Target, a molybdopterin biosynthesis enzyme from Corynebacterium (possibly one domain of it): MVTQLAKAHVIVVSDRIIAGQRADKASPTGVAMLEEAGFEVAETTIVPEGYDAVSHAMAQSLNDDTHLILTCGGTGLGARNLTPEATGDIITTRLEGLERQILLEGLKNSSHAGLSRGIVGLTRRDHRGTLIVNAPSSTGGVKDALTVIISVWPNIAERLGVPGI

Starting nanobody: QVQLQESGGGLVQPGGSLRLSCAASGSIALYKRVGWYRQAPGKQREQVATIIHDEHLEYADSVKGRFTISRDNAKNTVYLQMNSLKPEDTAVYYCNAFRVTPEYGIEESWGQGTQVTVSS

The two are predicted to dock like this:
Amino acid sequence: MVTQLAKAHVIVVSDRIIAGQRADKASPTGVAMLEEAGFEVAETTIVPEGYDAVSHAMAQSLNDDTHLILTCGGTGLGARNLTPEATGDIITTRLEGLERQILLEGLKNSSHAGLSRGIVGLTRRDHRGTLIVNAPSSTGGVKDALTVIISVWPNIAERLGVPGI
Amino acid sequence: QVQLQESGGGLVQPGGSLRLSCAASGSIALYKRVGWYRQAPGKQREQVATIIHDEHLEYADSVKGRFTISRDNAKNTVYLQMNSLKPEDTAVYYCNAFRVTPEYGIEESWGQGTQVTVSS
């Protein structure tokens, strides 16, 4: 019946991964969870920290008709951690309830979950929008975010004009 | 798309000061990243200073401590205060404004540039 899957794109934001100083363990976990949930997952993009690099990566993903963007990294307190600022500028509707739900999920596993500045929002609500989810760079943080988002994805997909998973 | 016009360049002696202004034709507040870039003859354009969200300032190492970027959203103007100028600061200086939106993607505007020459 349905011939189109919802498309997801994982964007890794990390100066250390770009420099080869850290292995990217979180994005493969995110990709696997999204594939298991029924998403068509685009090739992972890895960018440095900073407003411009994240903004360009998200804009390109929107141009590729992505329905869900998961960012991994750039959500901490460091000066170059500007993923939430870039995300806030491209979304029109912020979903603070989902942000709180992700925080509650993270607090089950780490007392430091509240240090993440990640946000969740929709670029548009006219059936042509994209959900953007900021996760931290850790595998646990990615799991926490996706556990929440996947559980409510059918409701979100209806608003985006994409078949549910 | 905003139009940008630089002013305030000129000839100055080493150690001198200049203040560059960049006037925008519309609301510069919509552009969350604004900045100054420069290009010397035969070299690539390089970042000099940027402001992101009115609070995050970045400077090239070569100008840190000598240059100060600021913006006045009410006047739709971006400034670059240049102190302790050196001959290696000689370049055409360009104003830049950048934003991302769901409707337009990346929207980036450049001014025409203003010449700064530091020479005795």
């Amino acid at each position: 019946m349905v011939t189109q899957l919802a498309k997801a794109h994982v964007i890794v934001v990390s100066d250390r991964i770009i420099a080869g100083q850290r292995a990217d363990k979180a994005s493969p976990t995110g990709v696997a969870m999204l594939e298991e949930a029924g998403f068509e997952v685009a090739e992972t993009t890895i960018v440095p920290e900073g407003y411009d690099a994240v903004s360009h990566a998200m804009a390109q993903s929107l141009n590729d008709d992505t329905h869900l963007i998961l960012t991994c990294g750039g959500t901490g307190l460091g000066a170059r951690n500007l993923t939430p600022e870039a995300t806030g500028d491209i979304i029109t509707t912020r979903l603070e309830g989902l942000e709180r739900q992700i925080l509650l999920e993270g607090l089950k596993n780490s007392s430091h979950a509240g240090l993440s500045r990640g946000i969740v929002g929709l670029t548009r609500r006219d059936h042509r929008g994209t959900l953007i989810v900021n996760a931290p760079s850790s595998t646990g943080g990615v799991k926490d975010a996706l556990t929440v988002i996947i559980s409510v994805w059918p409701n979100i997909a209806e608003r985006l004009g994409v078949p549910g998973i | 798309q905003v139009q940008l016009q630089e002013s305030g360049g000129g000839l100055v002696q080493p150690g001198g000061s200049l203040r560059l202004s960049c006037a925008a034709s519309g609301s510069i507040a919509l552009y969350k990243r604004v900045g100054w870039y420069r290009q010397a003859p035969g070299k690539q354009r390089e970042q000099v200073a940027t402001i992101i969200h009115d609070e995050h300032l970045e400077y090239a190492d070569s100008v840190k401590g000598r240059f100060t970027i600021s913006r006045d959203n009410a006047k739709n103007t971006v400034y670059l205060q240049m102190n302790s100028l050196k001959p290696e600061d000689t370049a055409v200086y360009y104003c830049n404004a950048f934003r991302v939106t769901p409707e337009y993607g990346i929207e980036e505007s450049w001014g025409q540039g203003t010449q700064v020459t530091v020479s005795s």

Numbering runs sequentially along each chain, without an antibody scheme. The site is a mostly helical surface with exposed hydrophobic residues and several acidic ones. At the start, the binder's CDR1 pairs Arg33 with target Asp52, its CDR2 meets Tyr51, Leu82, Glu85 and Asp89, and its CDR3 covers Tyr51, Ser55, His56, Ala59, Ile90 and Thr123. Both chains have a His56. All structures and binding outcomes here are predictions from modelled complexes, not measurements.

## Variant 1

With p.His53Tyr and p.Thr101Tyr, the nanobody ranks far below the starting design. Binder His53 originally hydrogen-bonds to target Asp89 and touches Glu85, while binder Thr101 only grazes Asp89 and Ile90. The larger rings may crowd this area, but the variant cannot be placed reliably, so its contacts are unknown.

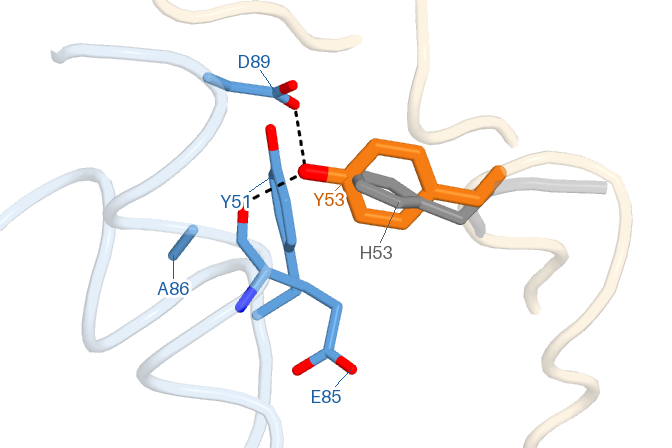
p.His53Tyr near target Tyr51, Glu85 and Asp89, with the old side chain gray, the new one orange and target residues blue. These views use one predicted model apiece and draw its polar contacts as dashes; only those that persist from model to model count as bonds in the text.

## Variant 2

Combining p.Ile52Trp and p.Phe98Asn makes binding much less likely, by the model. Both original side chains rest against target Tyr51, and Phe98 also covers Ser55 and His56. No dependable pose emerges; added bulk at 52 or the missing ring at 98 could be responsible.

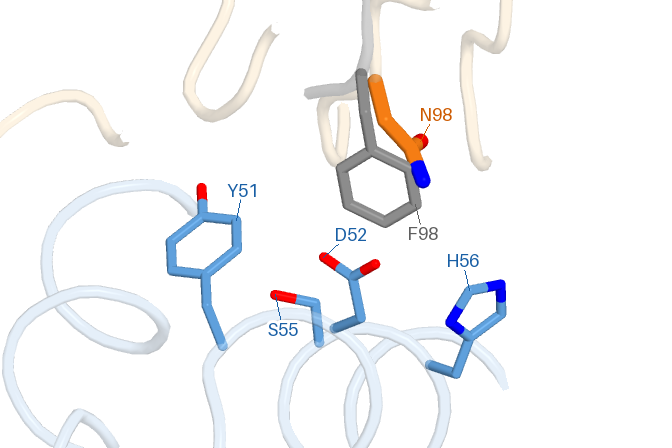
p.Phe98Asn, laid onto the earlier pose, beside target Tyr51, Asp52, Ser55 and His56.

## Variant 3

The pair p.His53Tyr and p.His56Ser greatly weakens the modelled interaction. These CDR2 histidines normally meet target Glu85, Asp89 and Leu82. The binding position again becomes uncertain, which casts suspicion on Tyr53, shared with variant 1, without isolating it.

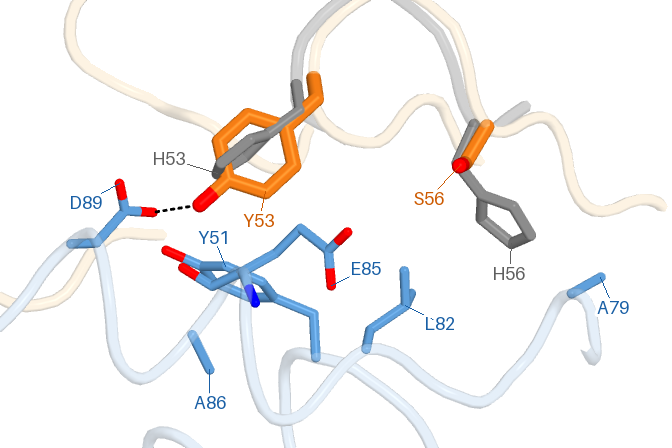
p.His53Tyr and p.His56Ser near target Leu82, Glu85 and Asp89.

## Variant 4

A nanobody carrying p.Arg33Lys and p.Ile52Val is predicted to bind much more tightly. Lys33 keeps the salt bridge to target Asp52 and now also lies against that residue, while Val52 adds target Leu82 to the Tyr51 contact. Binder His56 gains a hydrogen bond to Glu85 and binder Tyr104 reaches Leu62, although Val100 and Pro102 leave target Ile90. The smaller side chains may let the loops settle differently. This becomes the best design so far.

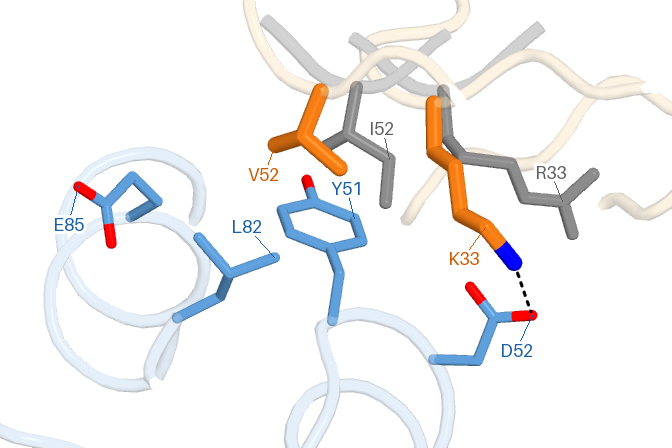
p.Arg33Lys and p.Ile52Val with target Tyr51, Asp52, Leu82 and Glu85.

## Variant 5

Introducing p.Phe98Arg and p.Tyr104Leu drops the design far below variant 4. Phe98 had covered target Tyr51, Asp52, Ser55 and His56; Tyr104 had rested on Ala59 and Leu62, with a backbone hydrogen bond to Asn63. Losing both aromatic rings plausibly removes much of CDR3's grip, though the new pose is too uncertain to interpret.

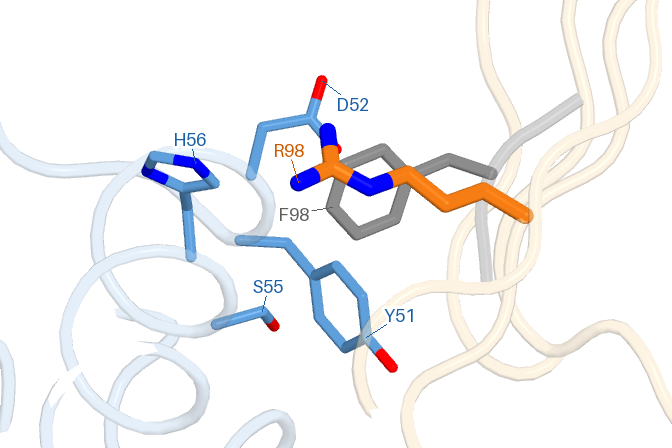
p.Phe98Arg beside target Tyr51, Asp52, Ser55 and His56.

## Variant 6

Predicted binding is much weaker with p.Lys32His and p.Tyr104Ala. Where Lys32 simply touched target Asp89, His32 hydrogen-bonds to it and to Tyr51. Ala104, however, holds no lasting contact, and the new bonds may not make up for uncovering target Ala59 and Leu62.

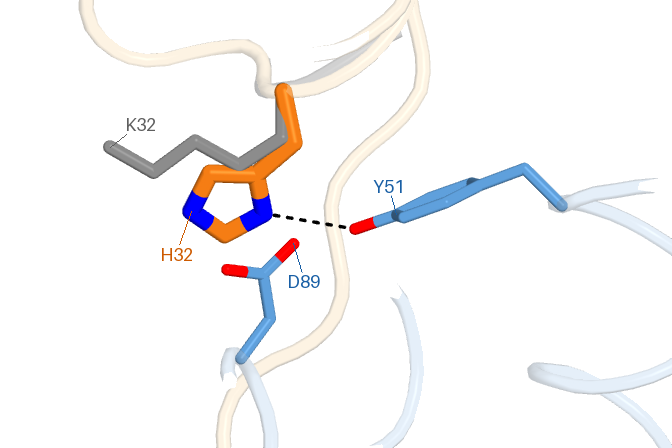
p.Lys32His with target Tyr51 and Asp89.

## Variant 7

The modelled interaction gets stronger with p.Glu58Gly and p.Gly105Ile. Gly58 gives up a salt bridge to target Arg80, and position 105 has no stable contact before or after. Binder Val100 regains target Ile90, and Ile106 regains Ser55. Replacing a flexible glycine might steady CDR3, but the mutated residues' own contacts do not explain the gain. Both mutations join the best design so far.

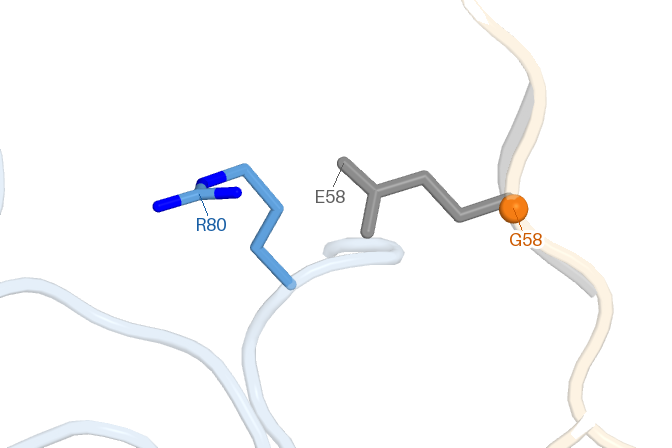
p.Glu58Gly beside target Arg80.

## Variant 8

Against variant 7, p.Val52Leu with p.Tyr104Lys ranks far lower. Leu52 trades target Leu82 for Glu85, and Lys104 finds no steady partner, perhaps because a charged chain suits Ala59 and Leu62 poorly. The pose shifts: new contacts form elsewhere, but the CDR2 histidines lose their hold on Glu85 and Asp89.

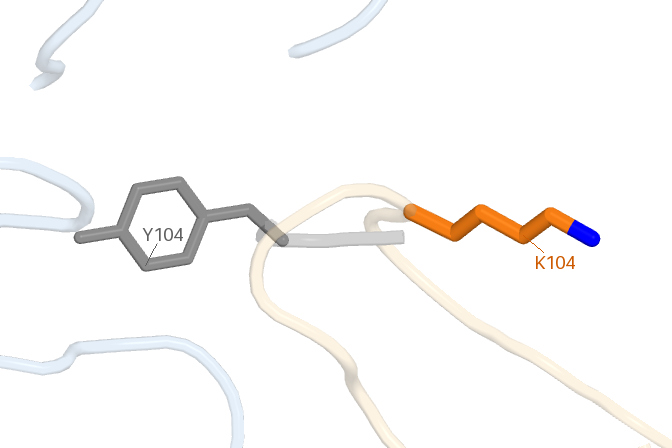
p.Tyr104Lys, with the old binder laid onto the new pose and no target residue close enough to draw.

## Variant 9

With p.His53Phe and p.Tyr104Phe, the model finds binding much less likely. Phe53 stays against target Glu85 and Asp89 but cannot hydrogen-bond through its side chain, and binder His56 loses its bond to Glu85. Phe104 keeps Leu62 and Asn63 while exchanging Ala59 for Ile90 and Thr123. A nonpolar ring beside carboxylates is a plausible cost, though either mutation could matter.

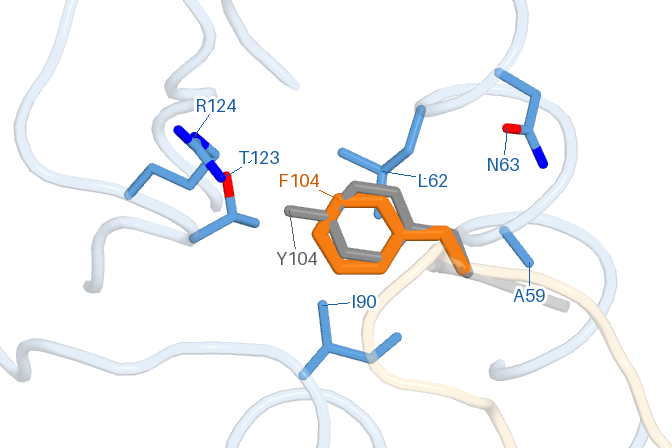
p.Tyr104Phe among target Ala59, Leu62, Asn63, Ile90 and Thr123.

## Variant 10

The mutations p.Lys33Arg and p.Ile106Pro leave the ranking about the same. Arg33 preserves the salt bridge to target Asp52. Pro106 retains target His56 and Ala59 but releases Ser55, which binder Val100 picks up, possibly compensating. Variant 7 remains the best design so far.

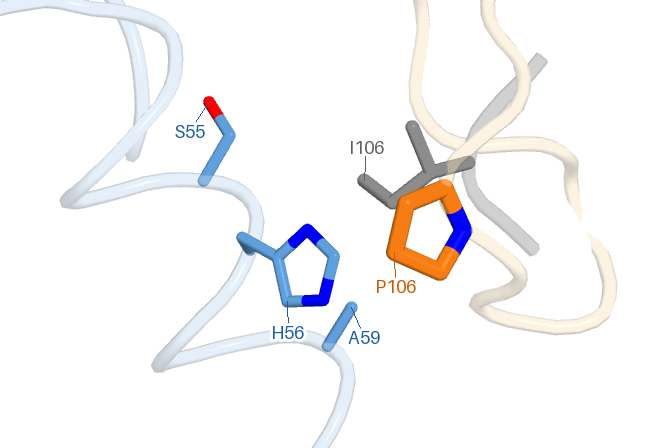
p.Ile106Pro against target Ser55, His56 and Ala59.

## Variant 11

Together, p.His56Val and p.Phe98His make the modelled interaction far weaker. Binder Val56 loses both target Leu82 and the hydrogen bond to Glu85. His98 gains a hydrogen bond to Ser55 but no longer touches target His56. The new polar contact apparently cannot offset these losses.

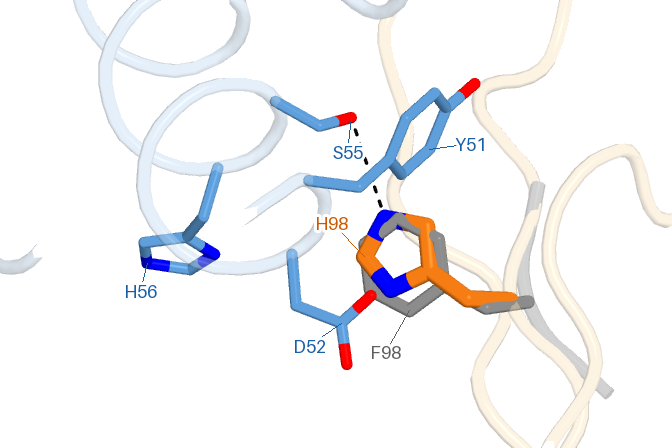
p.Phe98His with target Tyr51, Asp52, Ser55 and His56.

## Variant 12

The design with p.Phe98Thr and p.Ile106Val is predicted to bind more weakly. Thr98 hydrogen-bonds to target Asp52 but falls short of Ser55 and His56, and Val106 loses Ala59. Both side chains are smaller, so they probably cover the helix less well.

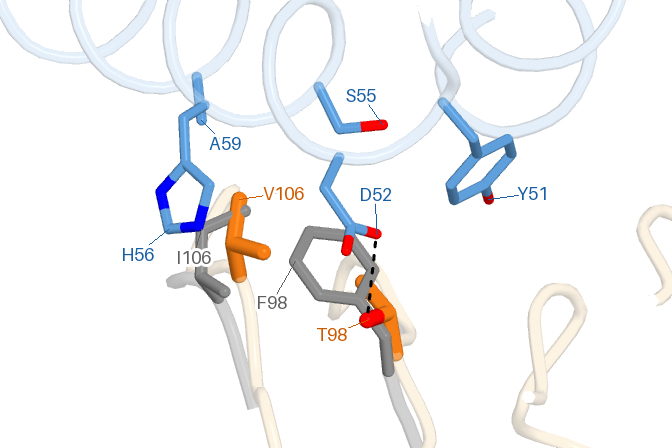
p.Phe98Thr and p.Ile106Val along target Tyr51, Asp52, Ser55, His56 and Ala59.

## Variant 13

A large fall in rank follows p.His53Asn and p.Tyr104Leu. Asn53 merely brushes target Glu85 and Asp89, without the hydrogen bond, suggesting that polarity alone cannot replace histidine. Leu104 keeps target Leu62 but loses Ala59 and the backbone bond to Asn63.

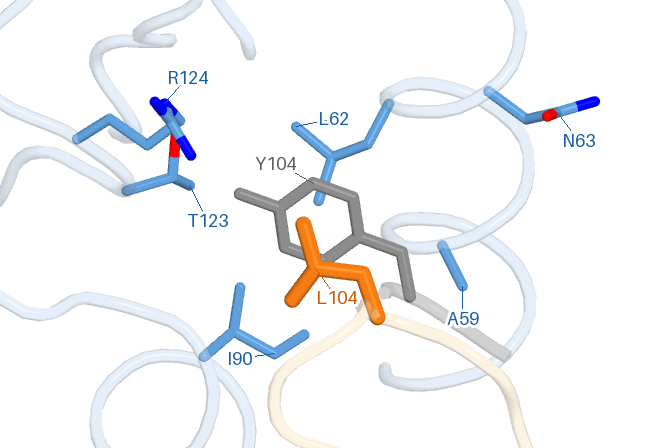
p.Tyr104Leu near target Ala59, Leu62 and Asn63.

## Variant 14

By the model, p.Val100Gly with p.Ile106Leu is far less likely to bind. Gly100 has no side chain to set against target Ile90, and Leu106 loses Ser55. Binder Tyr104 also loses its backbone bond to Asn63, hinting that the whole loop is disturbed.

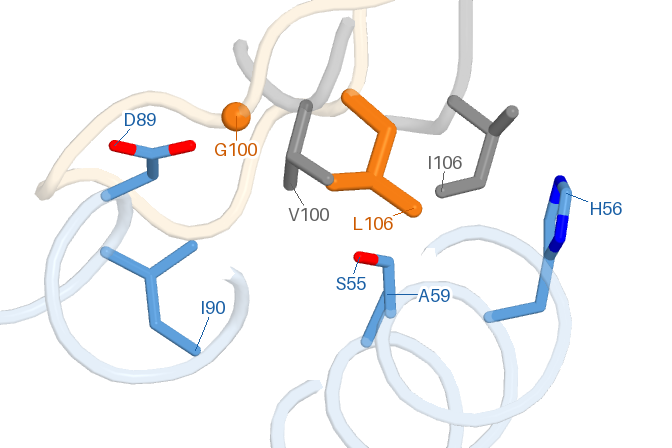
p.Val100Gly and p.Ile106Leu with target Ser55, His56, Ala59, Asp89 and Ile90.

## Variant 15

Predicted binding is essentially unchanged by p.Lys33Arg and p.Val52Ile. The salt bridge to target Asp52 survives, while Ile52 loses Leu82 and binder His56 loses its bond to Glu85. This reverses variant 4 without erasing its large gain, so that benefit seems to depend on the surrounding sequence. The reversal is not carried forward.

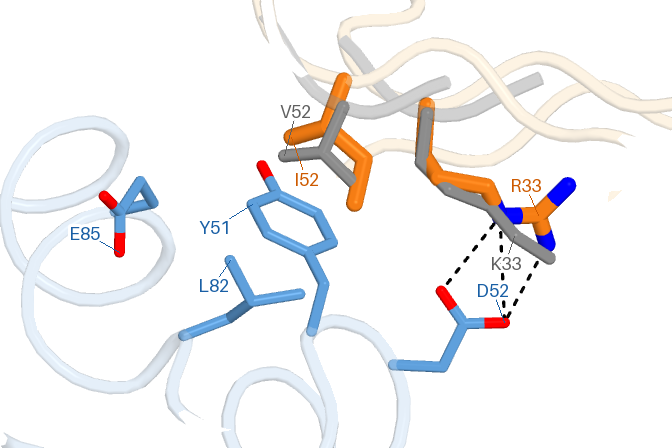
p.Lys33Arg and p.Val52Ile with target Tyr51, Asp52, Leu82 and Glu85.

## Variant 16

The combination of p.Tyr104Ser and p.Glu108Lys ranks much lower. Lys108 removes a like charge near target Asp52 but makes no lasting contact. Ser104 only skims Ala59 and Leu62 and lacks the bond to Asn63, which probably outweighs any electrostatic relief.

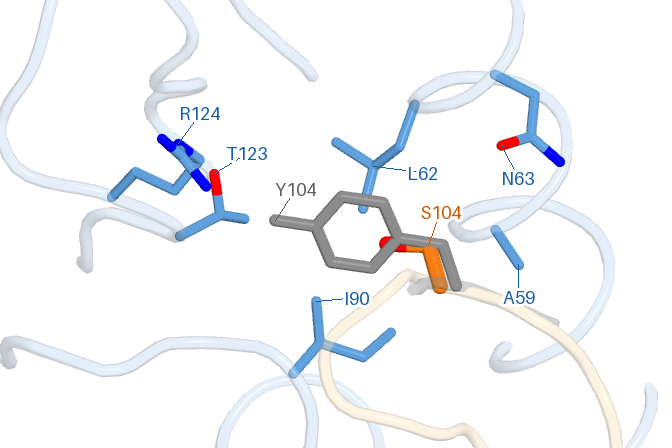
p.Tyr104Ser near target Ala59, Leu62 and Asn63.

## The resulting design

Variant 7 is the best overall, carrying p.Arg33Lys, p.Ile52Val, p.Glu58Gly and p.Gly105Ile. It ranks far above the start, and its interface is modelled with confidence.

Final sequence: QVQLQESGGGLVQPGGSLRLSCAASGSIALYKKVGWYRQAPGKQREQVATIVHDEHLGYADSVKGRFTISRDNAKNTVYLQMNSLKPEDTAVYYCNAFRVTPEYIIEESWGQGTQVTVSS

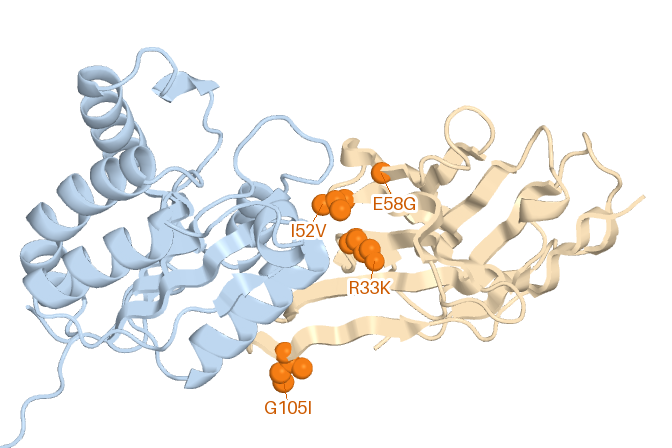
The whole final complex, with the target pale blue, the binder pale orange and side chains that differ from the start as orange spheres.

The predictions favor aromatic and hydrophobic cover from CDR3: Phe98 over target Tyr51, Asp52, Ser55 and His56, Tyr104 on Ala59 and Leu62 with its backbone bonded to Asn63, and Val100 against Ile90. Isoleucine or proline can serve at binder position 106. The acidic residues are best met by lysine or arginine at binder position 33, for Asp52, and by histidines at 53 and 56, for Asp89 and Glu85. Valine or isoleucine at 52 suits target Tyr51, while the salt bridge to Arg80 appears dispensable.

Every variant that replaces binder His53, His56, Phe98 or Tyr104 ranks lower, although mutations always come in pairs, leaving individual costs uncertain. The predictions argue against removing these rings, enlarging position 52 or trading broad surface contact for an isolated hydrogen bond.